Q: The target is a lysozyme inhibitor LprI family protein from Nostocales, possibly a single domain of it.

Target sequence: MNVCTQLSYQNADQKLNQVYQQLLPKLEKSRRQKLIFAQQAWIKFRDTSCEFEKSRYEQGSIVATVYLTCLEKTTKQRTQQLQEYLKPDP

Starting minibinder: NLSPKDQAIFANPAAMQETRRAIYSTEGQISDLEQRIDEIRRDSPGSSGGDREIRRLEAAIRALERKLKALYDLLQRLSNQ

Modelled complex:
Amino acid sequence: MNVCTQLSYQNADQKLNQVYQQLLPKLEKSRRQKLIFAQQAWIKFRDTSCEFEKSRYEQGSIVATVYLTCLEKTTKQRTQQLQEYLKPDP
Amino acid sequence: NLSPKDQAIFANPAAMQETRRAIYSTEGQISDLEQRIDEIRRDSPGSSGGDREIRRLEAAIRALERKLKALYDLLQRLSNQ
Repeated sequence: MNVCTQLSYQNADQKLNQVYQQLLPKLEKSRRQKLIFAQQAWIKFRDTSCEFEKSRYEQGSIVATVYLTCLEKTTKQRTQQLQEYLKPDP
Repeated sequence: NLSPKDQAIFANPAAMQETRRAIYSTEGQISDLEQRIDEIRRDSPGSSGGDREIRRLEAAIRALERKLKALYDLLQRLSNQ
């Protein structure tokens, strides 16, 4: 379970990075800076939110599973948000 | 408070999180320096003092780009574990 969950998070992180790297060069300099700041805030929010979720549990494989699943889910959600920015404007 | 087994499970994701945070921070530092260079070019075009400061900032950017490459290399190694 936890090895598979770890791999799922790693895959989600890799996909986020792929989309982020596609988006950055398409943005003019000022918008690129705003995206970088948004990522800084987002990753802090993700990491602290997932620490909060895992705090319900004291020990065992459930702690790792809850934490890694939270990281994967929130990372996939951010990827979807960034993918929307890649779509052409109407 | 984590068992040694649980510590091993968390070591790689924790290192990846720290590395990703450092990547975004380093990118932000580069962006700030690039903005400063643009301001000097706008406000002090062709001045010898402005040109000296631009060269100093460009050297700082190159150092940060080396750090950024090292962070991406580290992230790749962590992703292969």

A: All structures and binding changes here are computed, and none is confirmed by measurement.

Q: Should E27Q go into the affinity-maturation round?

A: It's optional; predicted binding is unaffected. In the binder's first helix, E27 hydrogen-bonds to the target's Y20 and rests against Y20 and I36. Glutamine has nearly the same shape and does the same, so the negative charge seems dispensable. The starting design remains the reference.

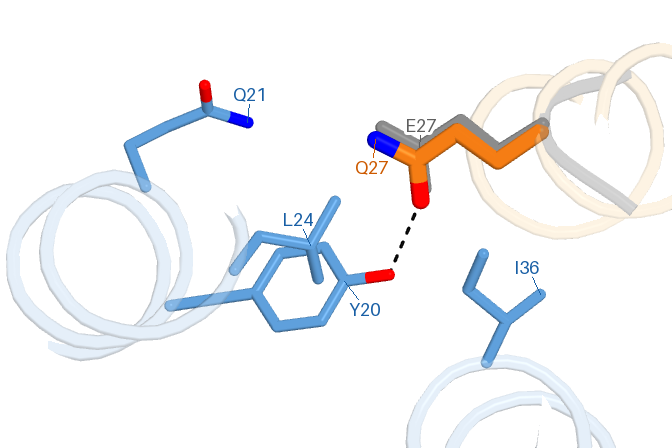
E27Q beside target Y20, Q21, L24 and I36, with the old side chain gray, the new one orange and the target's residues blue. In every panel, a dashed line is a polar contact in that particular model; the discussion ignores those that don't recur across predictions.

Q: D38E: keep or toss, binding-wise?

A: Either, as computed binding holds level. D38, farther along the first helix, forms a salt bridge with the target's K29. The longer glutamate finds no lasting partner, which suggests the bridge contributes little. The reference keeps D38.

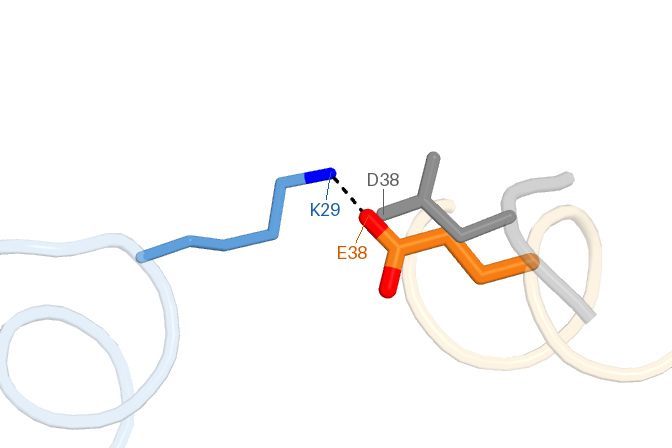
D38E with target K29.

Q: Does D32E weaken or strengthen binding to the target?

A: Neither, by the prediction. This first-helix position trades a hydrogen bond to the target's Q33 for contact with its F37, while binder M16 picks up target Y9. The gains may simply offset the loss, and D32 stays.

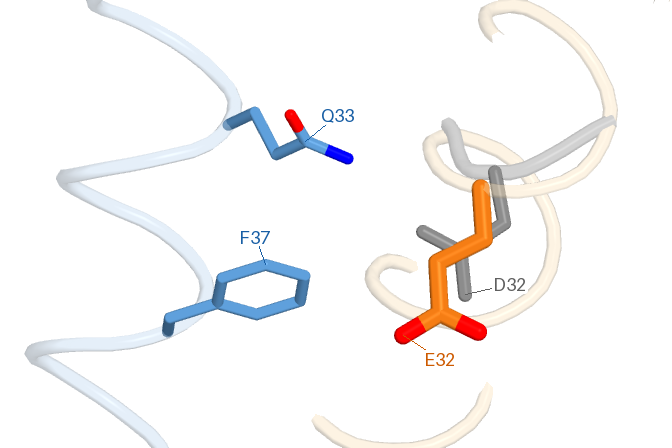
D32E with target Q33 and F37.

Q: Does F10W belong in the maturation round?

A: It's optional, with no expected change in binding. F10, early in the first helix, lies on a hydrophobic patch formed by the target's V63, A64 and Y67. Tryptophan covers that patch and reaches K54, and binder Y72 gains a hydrogen bond to target N17. Phenylalanine is apparently large enough already, and it stays.

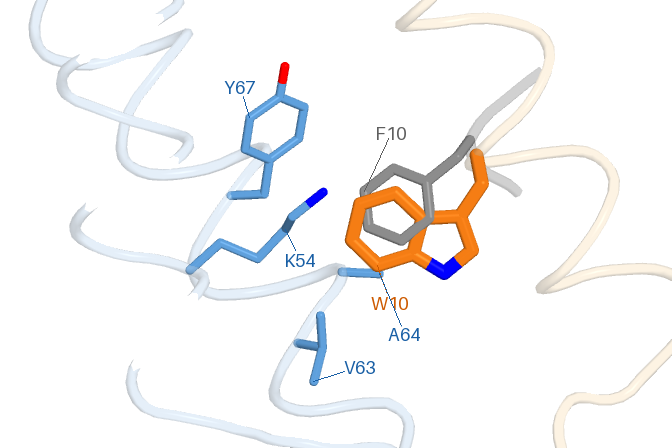
F10W with target K54, V63, A64 and Y67.

Q: Keep or toss S48G?

A: Either; modelled binding is about the same. Position 48 is in the binder's second helix, where neither serine nor glycine has steady contact with the target. Binder Y24 gains contact with target W42, to no evident benefit. The reference is unchanged.

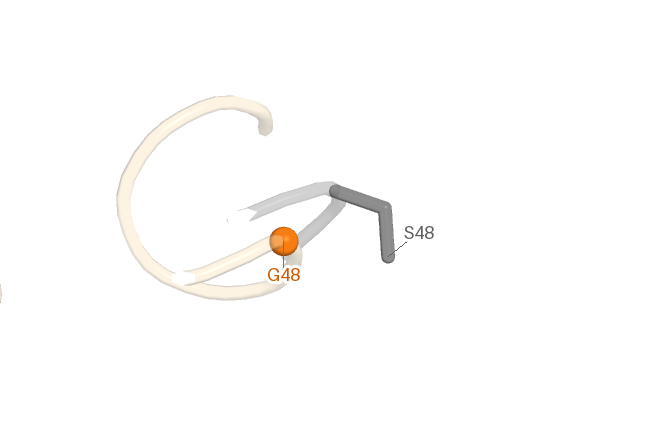
S48G, with no target residue near enough to draw.

Q: Is binding weaker or stronger with R20Q?

A: Much stronger, in the prediction. R20, in the first helix, forms a salt bridge with the target's D13, hydrogen-bonds to N17, and leans on N17 and I43. Glutamine gives up the bridge but keeps the hydrogen bond and the I43 contact. Elsewhere, binder N12 meets target Q6, binder M16 meets target Y9, and binder L78 makes a backbone hydrogen bond with target Q10.

A shorter, neutral side chain may let both helices settle closer, though the contacts don't fully explain so large a gain. This design becomes the reference.

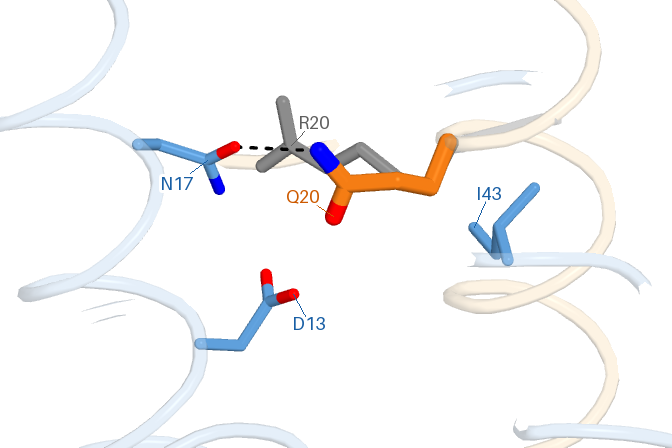
R20Q with target D13, N17 and I43.

Q: Should P13G join R20Q in the maturation round?

A: It's optional; binding is predicted to hold steady. P13, in the first helix, nestles against the target's Y9 and L68, and glycine loses both. Binder F10 also loses target V63, and binder N12 loses target Q6. In return, the binder's L2 reaches target G60, its D6 hydrogen-bonds to target N2, and its I9 touches target V3. These changes seem to cancel, so the mutation isn't adopted.

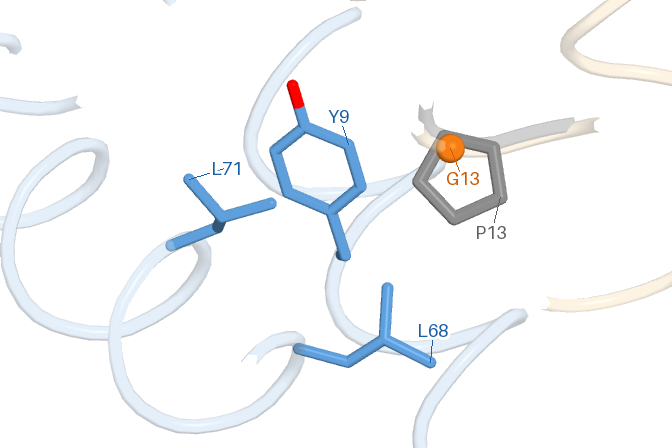
P13G with target Y9, L68 and L71.

Q: Y72W: keep or toss?

A: Either, since computed binding hardly moves. From the second helix, Y72 rests on the target's Q21. The larger tryptophan also spreads over N17 and Y20, while binder P13 gains target Q6 and binder Q20 hydrogen-bonds to target D13. The extra contact brings no clear advantage, and Y72 stays.

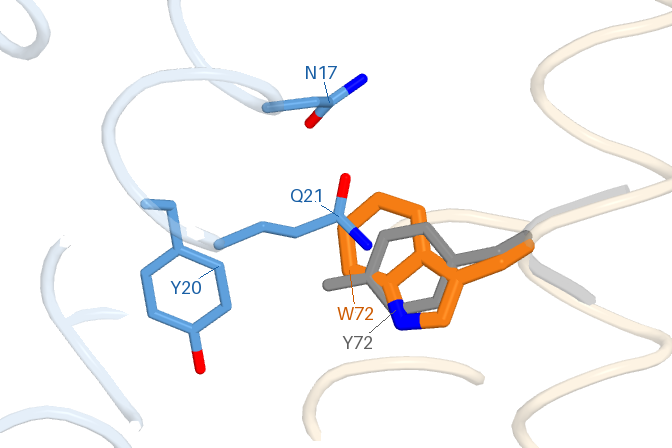
Y72W with target N17, Y20 and Q21.

Q: Does S48A weaken or strengthen binding?

A: Neither is expected. Alanine generally suits a helix better than serine or glycine, but like them it has no lasting contact with the target from this second-helix position. The reference keeps serine.

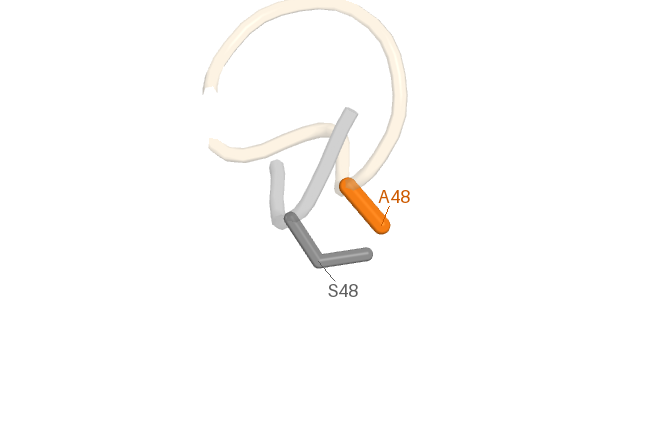
S48A, with no target residue within drawing range.

Q: Should S79L go into the maturation round?

A: No; it is predicted to undermine binding severely. S79, near the end of the second helix, sits against the target's Q14. With leucine, the complex can't be modelled reliably, so its new contacts are unknown. A bulky hydrophobic group may fit poorly against this polar surface. Serine stays.

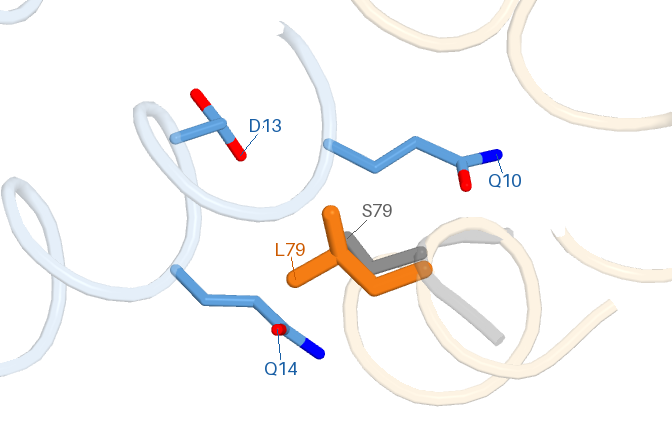
S79L, overlaid on the reference's pose, with target Q10, D13 and Q14.

Q: For binding, is Y24F one to keep or toss?

A: Toss; modelled binding worsens. Y24, in the first helix, sits among the target's Y20, Q39 and I43, with a hydrogen bond to Q39 and a backbone hydrogen bond with Q40. Phenylalanine preserves the ring contacts and the backbone bond but loses the bond to Q39, and binder N12 parts from target Q6. Only the hydroxyl is removed, so its hydrogen bond probably matters.

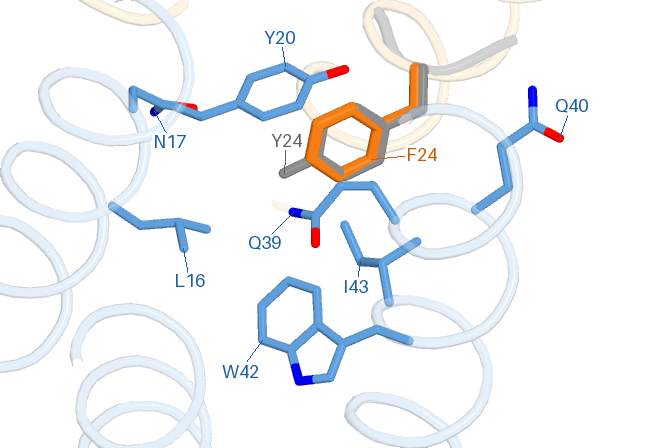
Y24F with target L16, N17, Y20, Q39, Q40, W42 and I43.

Q: Does E27R make binding weaker or stronger?

A: Far weaker, according to the prediction. Glutamate's hydrogen bond to the target's Y20 and its fit against Y20 and I36 give way to a complex with no trustworthy placement. Since neutral glutamine is tolerated, losing the negative charge is an unlikely cause. Arginine's length, positive charge or inability to accept a hydrogen bond is more plausible. E27 stays.

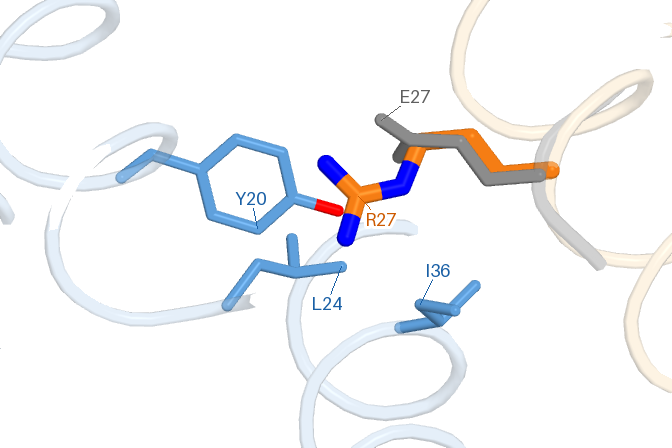
E27R, superimposed on the reference's pose, with target Y20, L24 and I36.

Q: Is Q17D one for the maturation round?

A: It's optional; predicted binding is much the same. Q17, in the first helix, hydrogen-bonds to the target's D47 and Y67 and lies against both, as well as L71. Aspartate replaces all this with a salt bridge to target R46, while sitting near the like charge of D47. The bridge may compensate for the losses and repulsion. Glutamine is retained.

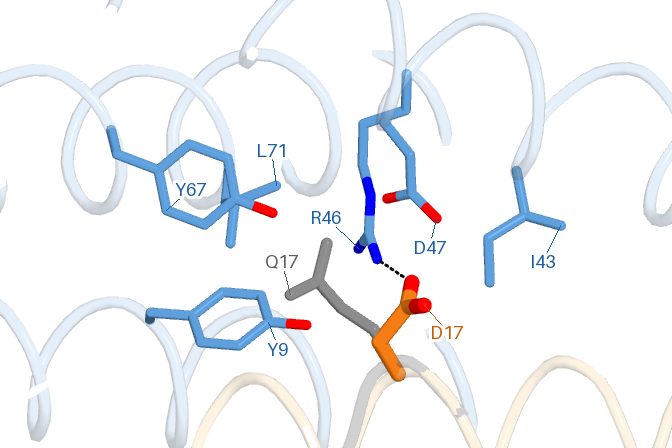
Q17D with target Y9, I43, R46, D47, Y67 and L71.

Q: Keep or toss Y72Q?

A: Either; expected binding is unaffected. Glutamine only grazes the target's Q21, where tyrosine rests against it, and binder S79 gains a backbone hydrogen bond with target Q14. With tryptophan also neutral, this second-helix position seems to contribute little. The reference keeps tyrosine.

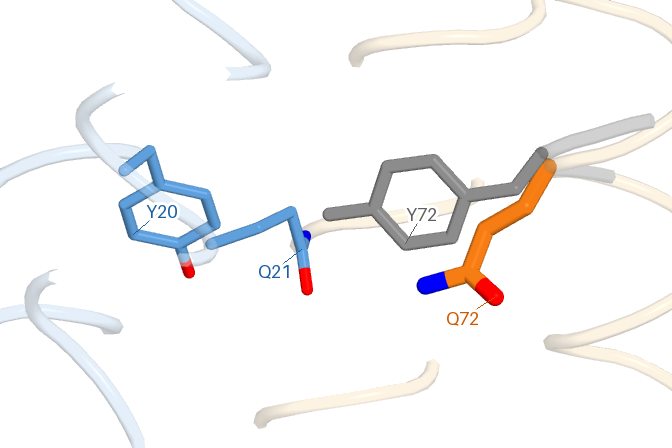
Y72Q with target Y20 and Q21.

Q: Does P13V weaken or strengthen binding?

A: It strengthens predicted binding. Valine keeps proline's contact with the target's Y9 but lets go of L68. The binder's L2 now touches target V63, its D6 hydrogen-bonds to target N2, and its I9 meets target V3. Meanwhile, binder N12 loses target Q6, and binder Q17 no longer lies snugly against target Y67 and L71.

Glycine brings similar gains near the binder's N-terminus without improving predicted binding. Removing proline may let that end reposition, with valine paying off because it also holds on to Y9. P13V/R20Q becomes the reference.

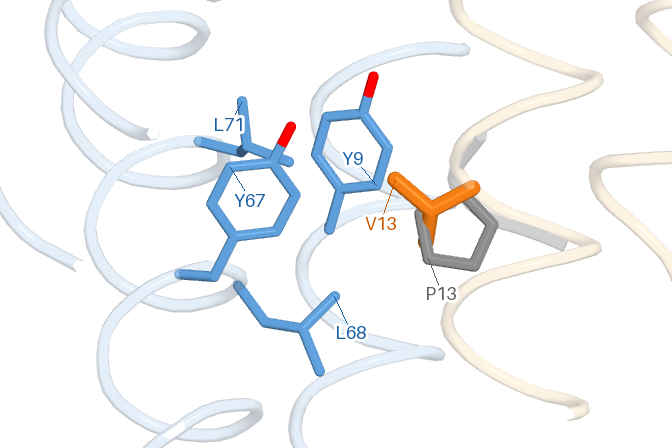
P13V with target Y9, Y67, L68 and L71.

Q: Should L75W go into the maturation round?

A: It's optional; computed binding stays level. L75, in the second helix, only brushes the target's D13 and N17. Tryptophan hydrogen-bonds to D13 and covers D13, Q14 and N17, while binder Y72 and S79 gain hydrogen bonds to target N17 and Q14, respectively. However, binder Q20 loses its bond to N17 and Y72 leaves target Q21, which may cancel the gains. Leucine stays.

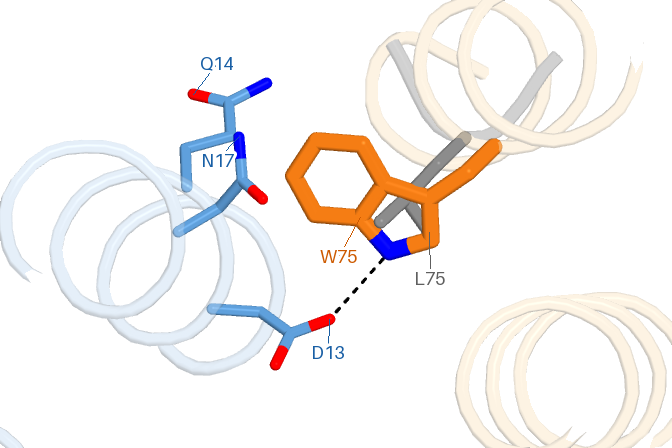
L75W with target D13, Q14 and N17.

Q: Which design is best overall?

A: P13V/R20Q, which is predicted to bind far better than the start and has a confidently modelled interface.

Final sequence: NLSPKDQAIFANVAAMQETQRAIYSTEGQISDLEQRIDEIRRDSPGSSGGDREIRRLEAAIRALERKLKALYDLLQRLSNQ

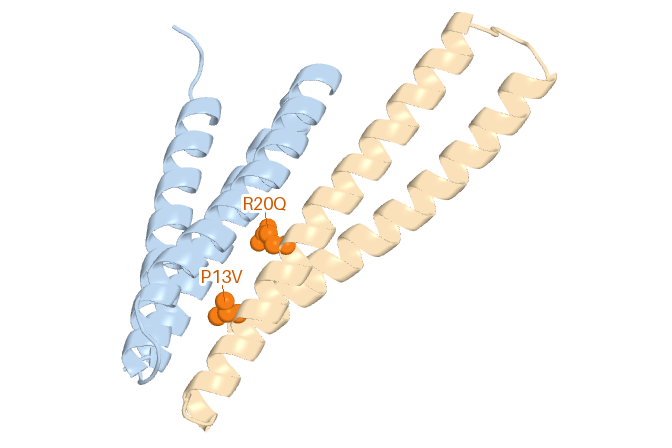
The whole final complex, with the target pale blue, the binder pale orange and the side chains that differ from the start as orange spheres.

Q: What does this target want from a binder?

A: The predictions favor an interface carried mainly by the binder's first helix. They prefer glutamine to arginine at position 20, by target N17 and I43, and valine at 13, against target Y9. Position 24 is best as tyrosine, with its hydroxyl available to target Q39. Position 27 takes glutamate or glutamine, hydrogen-bonding to target Y20, and position 10 takes either large aromatic tried over target V63, A64 and Y67. Binder Q17 and R21 both engage target D47, though 17 tolerates aspartate and 21 is untested.

The changes tried at binder positions 32, 38, 48, 72 and 75 make little predicted difference, even when they add contacts. The predictions argue against removing the hydroxyl at 24 and, most strongly, against arginine at 27 or leucine at 79, where the small, polar serine is favored beside target Q14.